A nanobody against a carboxymuconolactone decarboxylase-like domain-containing protein

The starting design was a 120-residue nanobody that sat against a helix and adjoining turn of its target, a carboxymuconolactone decarboxylase-like domain-containing protein. All structures, and every verdict on whether a mutation helped, harmed or preserved binding, came from computation rather than experiment.

Target sequence: MIPADNTLGGRIPLLAPEDLSSDQQTLYTQLKATMVPWAKKSGFQAETSDEKLIGPFNALLRSPLISKALMEVTAAEGAHTALSEKVRQVVILTVGVAWQAAYELYAHVAVAEKAGIDEPKIQLLAAGQKPDGLSIEEDVAYDFTHQLTTTHQIDPALYERALVAFGEKGLVDLICLAGQYMTISGLLNTFAVPAPQAQ

Starting nanobody: QVQLVESGGGLVQAGGSLRLSCAASGFTFSKRIMAWYRQAPGKQRELVAAISERGVGIYADFVKGRFTISRGNAKNTVYLQMNSLSVEDTAVYYCATRDRYRGLTEFQYWGQGTQVTVSS

Here is the predicted structure of the unmutated complex.
């Protein structure tokens, strides 16, 4: 059954730009300048044709001051991460599967393809399966993120593999990235936000 | 002052074995991540295996199961046991070290390498 408000915002309406409060407008302008162009370049949809934000970006408008700070963390992660883009997408897809976050998986299948991950591997990752032929860093990132999101404890042997692969800085970067996408998944799931291509 | 000296390379027939050694000095060996890299002619240097301070190894996908990295902290030496060698394993093999802060792309010190040649 399709809910009575089966828009791309799920349980909450999409906000028209002309109806935004001052603080919402500030966040909207920031997202339009950063996340929307990034989404378009990556091959996924972050807004409607009439420029209403979709996905987690619509939900973030409900708390614009906190969400502005979250976007600053996102920018810092992008500027300072020790993780390659392929490793980042393995982490993000693994979180998306653990949380069953449809929009997150939709978006990051596209980003992973642009990052150069083979489509068969992307399909396995999005299905919750570990592909063969991952690089050393990707392989460790998958196992680490999988344990982090399922048992929430990292076995001593996996910790040592992760320390070898990423070092202490890279491990903190990985955990921060995973935490950001757990937050995004929580927004998406709470508001039942659909993926556009889920039709 | 950091020195890494590889040895144990040479010519071996396909299917054979070699054991590489890397003697380390100029740092506290027991607190370092150690690794073996290789570089075939005309190719980029690539990771073969790396080992944590506590002896936990990770391996490139192409060498898993055939090679074993180990360390003897009392001898300040890291080893690579290479079994079931094939012509594709022909390369210069390098020892490298880093601290626990850095990842696989950021090794700080490198040895001069030892040649491994696998004949058919």

With each chain numbered sequentially, the site centred on target Val164. Binder Ile33, Ile58 and Leu104 gathered around it, and the latter two joined framework Leu47 against target Ile136. In CDR2, Ser52, Arg54 and Val56 met target Glu160. CDR3 formed backbone hydrogen bonds along the target between Ala165 and Lys169, and its Arg100 made a salt bridge with target Glu168.

The first mutant, Arg98→Ala in CDR3, was predicted to improve binding. The arginine had rested on target Val164 and hydrogen-bonded to the backbone there and at Leu163, whereas alanine made no lasting contact. Elsewhere, binder Leu104 gained a backbone hydrogen bond to target Val164, and binder Thr105 settled against target Ala82 and Phe166, although some CDR3 contacts with target Ile136, Leu163 and Gly167 lapsed. Removing the long side chain may have let the loop seat more comfortably. This mutant became the baseline.

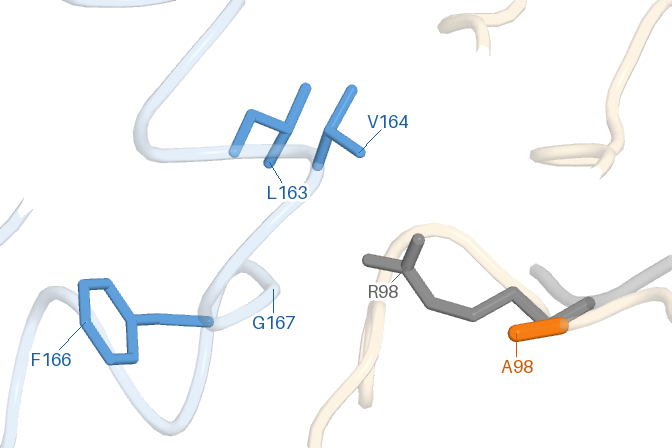
Arg98→Ala near target Leu163, Val164, Phe166 and Gly167, with the old side chain gray, the new one orange and target residues blue. Each close-up shows one of several predicted models, with close polar atoms joined by dashes; a bond that most other predictions lack is treated as absent in the text.

Ser52→Gly in CDR2 ranked far lower than the baseline. The serine had only grazed target Glu160 and Val164, yet with glycine the nanobody could not be placed reliably. Such light contacts did not explain the loss, though glycine may have loosened the loop.

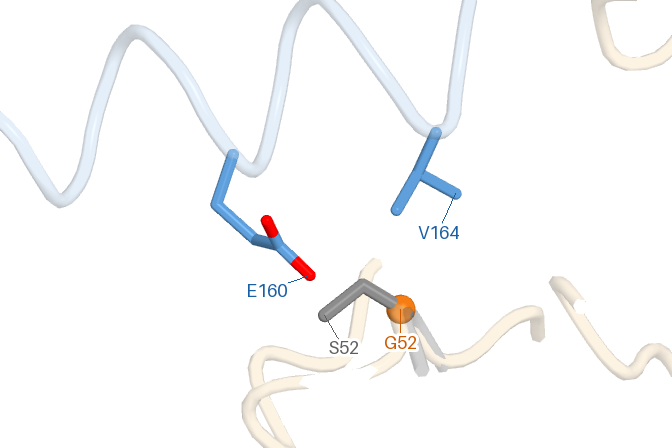
Ser52→Gly beside target Glu160 and Val164.

Combining Arg100→Pro and Arg102→Gly in CDR3 gave a much poorer predicted binder. Proline kept the backbone hydrogen bond with target Glu168 but gave up the salt bridge and packing there. Binder position 102 remained peripheral, while Thr105 lost its contact with target Ala82. Both the missing charge pair and altered loop geometry were plausible causes.

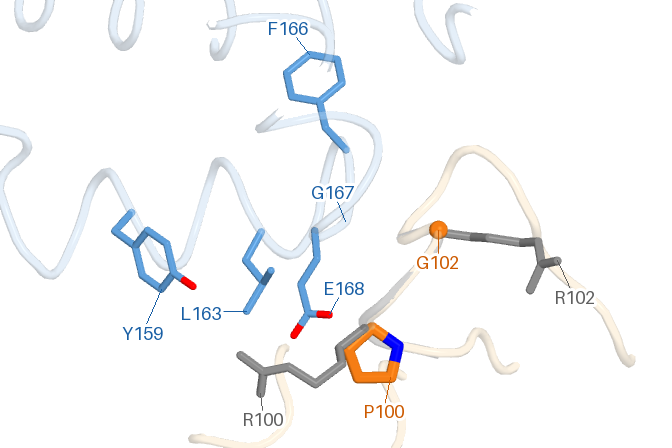
Arg100→Pro and Arg102→Gly with target Leu163, Phe166, Gly167 and Glu168.

With Ala50→Ile and Ile58→Leu in CDR2, predicted affinity was far lower. Ile50 pressed on target Val164, which alanine had scarcely reached, and Leu58 kept the isoleucine's partners while adding target Ala165. Binder Val56 and Tyr101 also engaged Val164, but Ile33 lost it, and binder Arg100 lost its backbone bond and packing with target Glu168. The larger or reshaped side chains may have shifted the interface at the expense of more useful contacts.

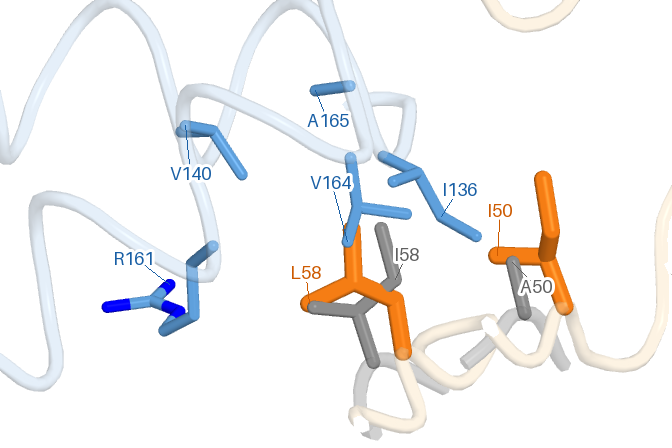
Ala50→Ile and Ile58→Leu with target Ile136, Arg161, Val164 and Ala165.

The mutant carrying Ser52→Thr in CDR2 and Arg102→Tyr in CDR3 was expected to be a much weaker binder. Both original residues had touched the target only lightly, Arg102 at target Phe166 and Gly167. No dependable pose emerged for the mutant, so its contacts offered no explanation.

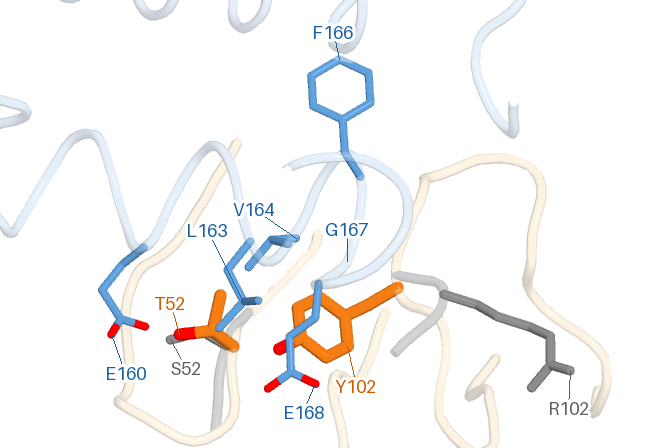
Ser52→Thr and Arg102→Tyr laid onto the baseline pose, near target Glu160, Val164, Phe166 and Gly167.

Tyr101→Met with Arg102→Met, neighbours in CDR3, was predicted to impair binding. Met101 preserved the tyrosine's backbone hydrogen bonds to target Glu168 and Lys169 and its packing against Lys169, which Met102 now touched as well. The contacts gave no evident reason for the decline.

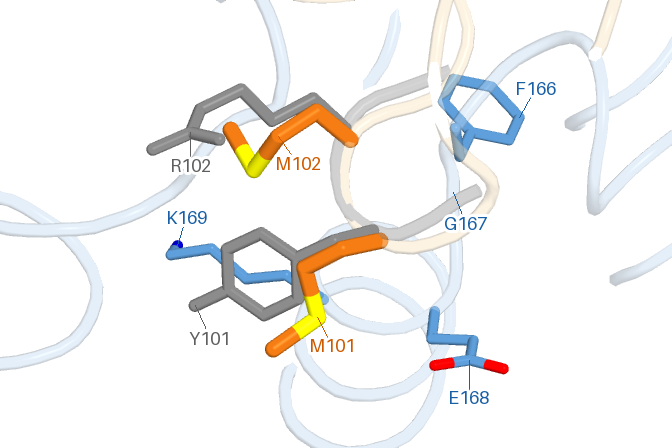
Tyr101→Met and Arg102→Met alongside target Phe166 to Lys169.

Arg100→Lys in CDR3 ranked lower. The backbone hydrogen bond to target Glu168 survived, but the salt bridge and side-chain packing did not. Positive charge alone thus seemed insufficient: arginine's longer reach and flat guanidinium group probably met this carboxylate in a way that lysine's amine could not.

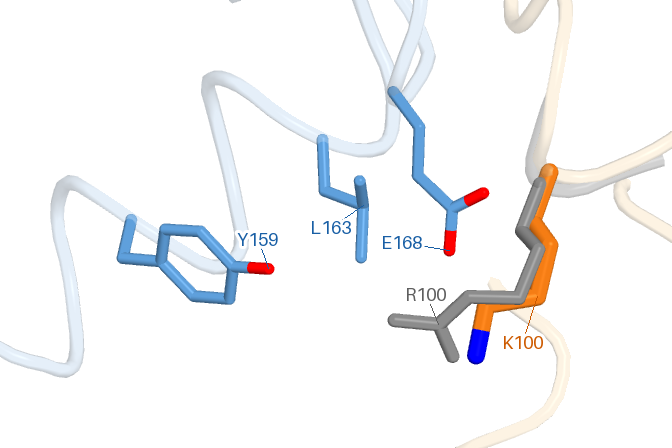
Arg100→Lys with target Tyr159, Leu163 and Glu168.

Val56→Ile in CDR2 left predicted affinity essentially unchanged. Either branched side chain lay against target Glu160, and the extra carbon found no new partner. The baseline therefore still carried only Arg98→Ala.

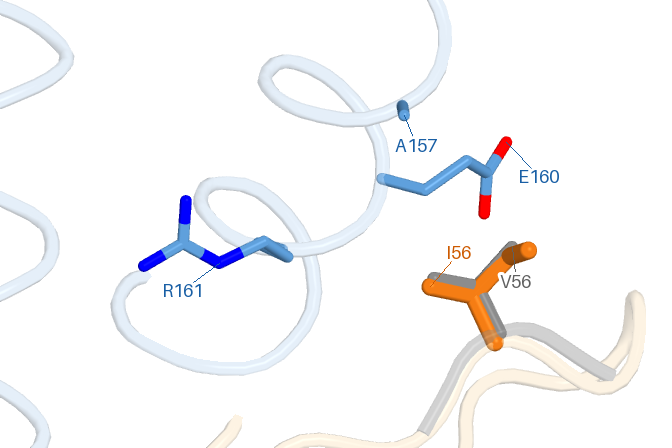
Val56→Ile near target Ala157, Glu160 and Arg161.

Arg102→His and Phe107→Leu, both in CDR3, together made a better predicted binder. Histidine skimmed target Phe166 and Gly167 much as arginine had, and neither residue at binder position 107 held a steady contact. The gain was not visible in the contacts and could not be assigned to either mutation. Both entered the baseline.

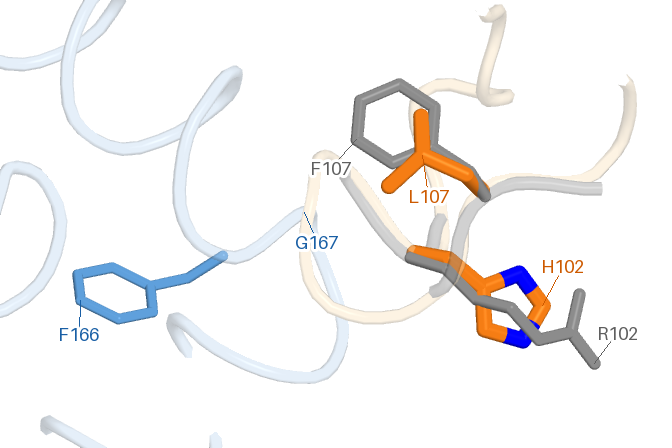
Arg102→His and Phe107→Leu with target Phe166 and Gly167.

The CDR2 pair Arg54→Ala and Ile58→Val ranked about level with this new baseline. Alanine surrendered the salt bridge and most of the contact with target Glu160. Valine stayed against target Ile136 and Arg161 but no longer reached Val164, and binder Leu104 lost its backbone bond to target Ala165. These interactions were apparently dispensable, or their loss was offset. The mutant was not adopted.

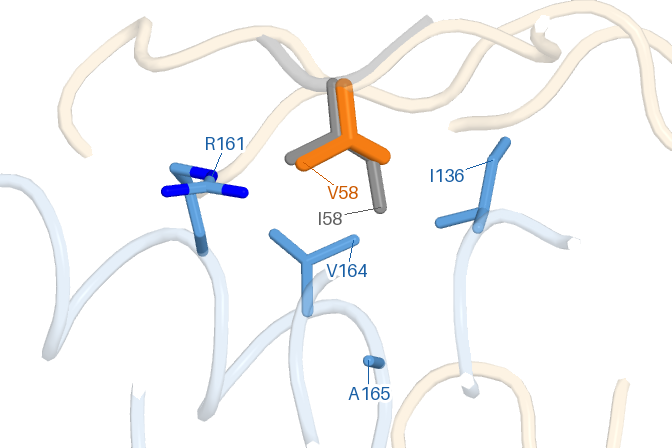
Ile58→Val with target Ile136, Arg161, Val164 and Ala165.

Predicted affinity was lower for Ile58→Gly in CDR2 combined with Tyr101→Phe in CDR3. The nanobody took up a different pose, in which Gly58 brushed target Pro120 and Leu124, and Phe101 brushed target Tyr106. Gone were the isoleucine's packing around target Ile136 and Val164 and the tyrosine's backbone bonds to target Glu168 and Lys169. Loss of a hydrophobic anchor was a likely cause, although the missing tyrosine hydroxyl could also have mattered.

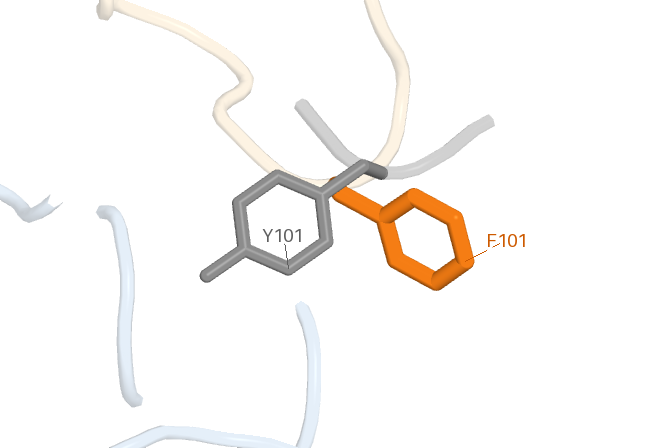
Tyr101→Phe, with the old binder laid onto the new pose and no target residue near enough to draw.

Ile33→Tyr in CDR1 and Leu104→Asp in CDR3 were together predicted to impair binding severely. Both original side chains had covered target Val164, with the leucine also lying on Ala165, and the mutant found no convincing pose. A bulky ring might have crowded this nonpolar patch, and a carboxylate would have been costly to bury there, but the two effects were not separated.

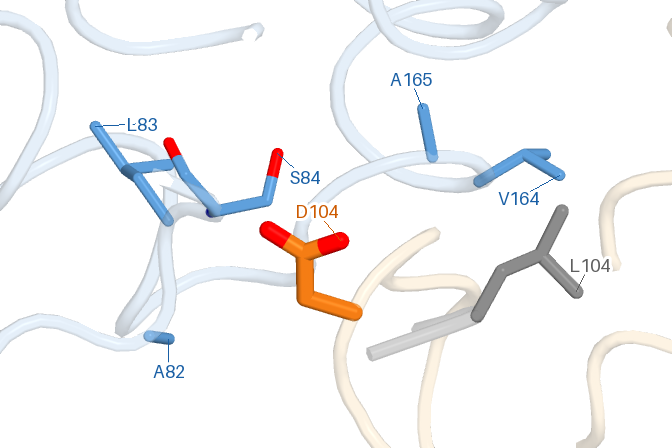
Leu104→Asp laid onto the baseline pose, near target Ala82, Val164 and Ala165.

Ser52→Tyr in CDR2 with His102→Gly in CDR3 ranked far lower. In this baseline the serine hydrogen-bonded to target Glu160. Tyrosine lay on target Leu163 instead, and Glu160 also lost its salt bridge with binder Arg54 and its packing with binder Val56. Glycine, like histidine, made only glancing contact. The ring may have pushed CDR2 away from Glu160, though a more flexible CDR3 could have contributed.

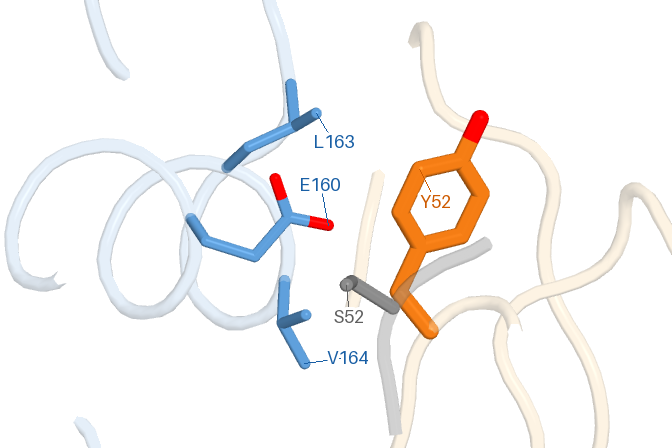
Ser52→Tyr with target Glu160, Leu163 and Val164.

Pairing Ser52→Thr in CDR2 with Arg100→Leu in CDR3 produced a poorer predicted binder. Threonine exchanged the hydrogen bond to target Glu160 for packing against Val164. Leucine kept the contact with target Leu163 and the backbone bond to Glu168, but could form no salt bridge. In addition, binder Glu53 came close to the like-charged target Glu160, and binder Leu104 lost its backbone bond to target Ala165. Nonpolar contact appeared to be a poor substitute for polar pairing with these glutamates.

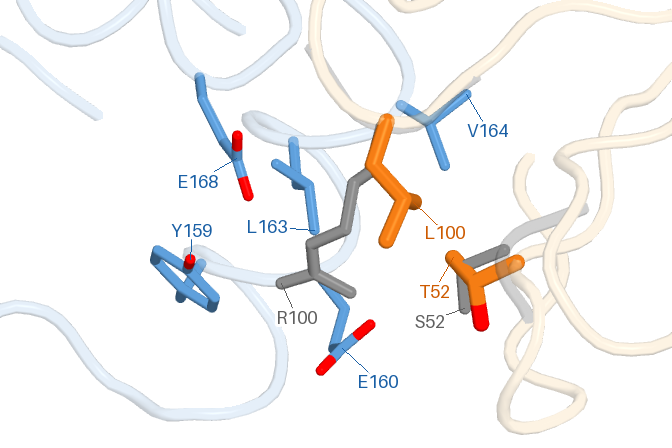
Ser52→Thr and Arg100→Leu with target Glu160, Leu163, Val164 and Glu168.

The mutant with Glu53→Met and Ile58→Val in CDR2 was expected to be a stronger binder. The glutamate had made no stable contact, whereas methionine lightly touched target Leu163. Val58 again kept target Ile136 and Arg161 while releasing Val164, and binder Ser52 added packing against target Glu160. Because Ile58→Val had brought no net gain alongside Arg54→Ala, removing a negative charge near Glu160 was a plausible explanation, although neither mutation was tested alone. Both were carried forward.

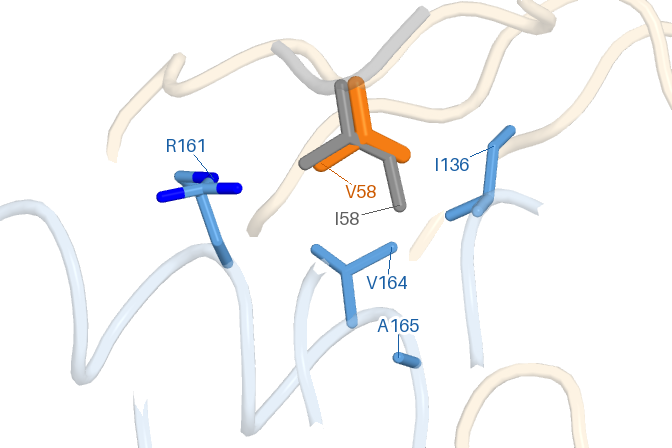
Ile58→Val beside target Ile136, Arg161, Val164 and Ala165.

The best design thus combined Glu53→Met, Ile58→Val, Arg98→Ala, Arg102→His and Phe107→Leu. It ranked far higher than the starting nanobody, and its interface was modelled with confidence.

Final nanobody: QVQLVESGGGLVQAGGSLRLSCAASGFTFSKRIMAWYRQAPGKQRELVAAISMRGVGVYADFVKGRFTISRGNAKNTVYLQMNSLSVEDTAVYYCATADRYHGLTELQYWGQGTQVTVSS

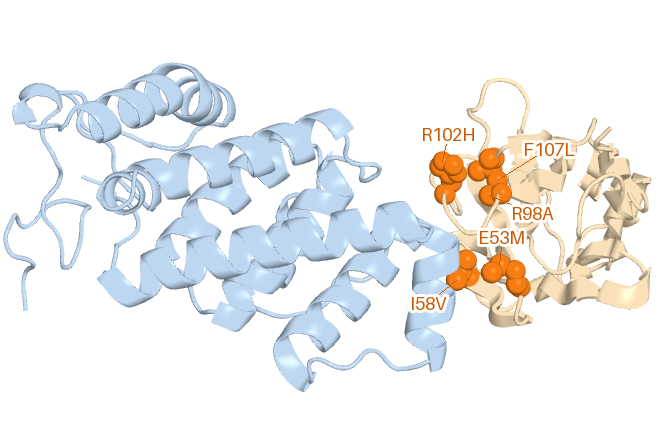
The whole final complex, with the target pale blue, the binder pale orange and side chains that differ from the start shown as orange spheres.

Overall, the predictions favored a binder with an aliphatic centre and polar partners for the glutamates on either side. Binder Ile33 and Leu104 covered target Val164, Leu47 and an isoleucine or valine at position 58 covered target Ile136, and Thr105 lay on target Ala82 and Phe166. Target Glu160 was best served by a small serine at binder position 52, with valine or isoleucine at 56, while its salt bridge with Arg54 seemed less important. Target Glu168 favored arginine at binder position 100, supported by backbone hydrogen bonds from positions 100, 101 and 104 along the same stretch of target. Alanine was preferred to arginine at binder position 98.

The predictions argued against glycine at binder position 52 and even lysine at 100. On the less certain evidence of paired mutations, they also disfavored added bulk at 33, 50 or 52, an uncharged residue at 100, loss of the side chain at 58, and a negative charge at 53 or 104.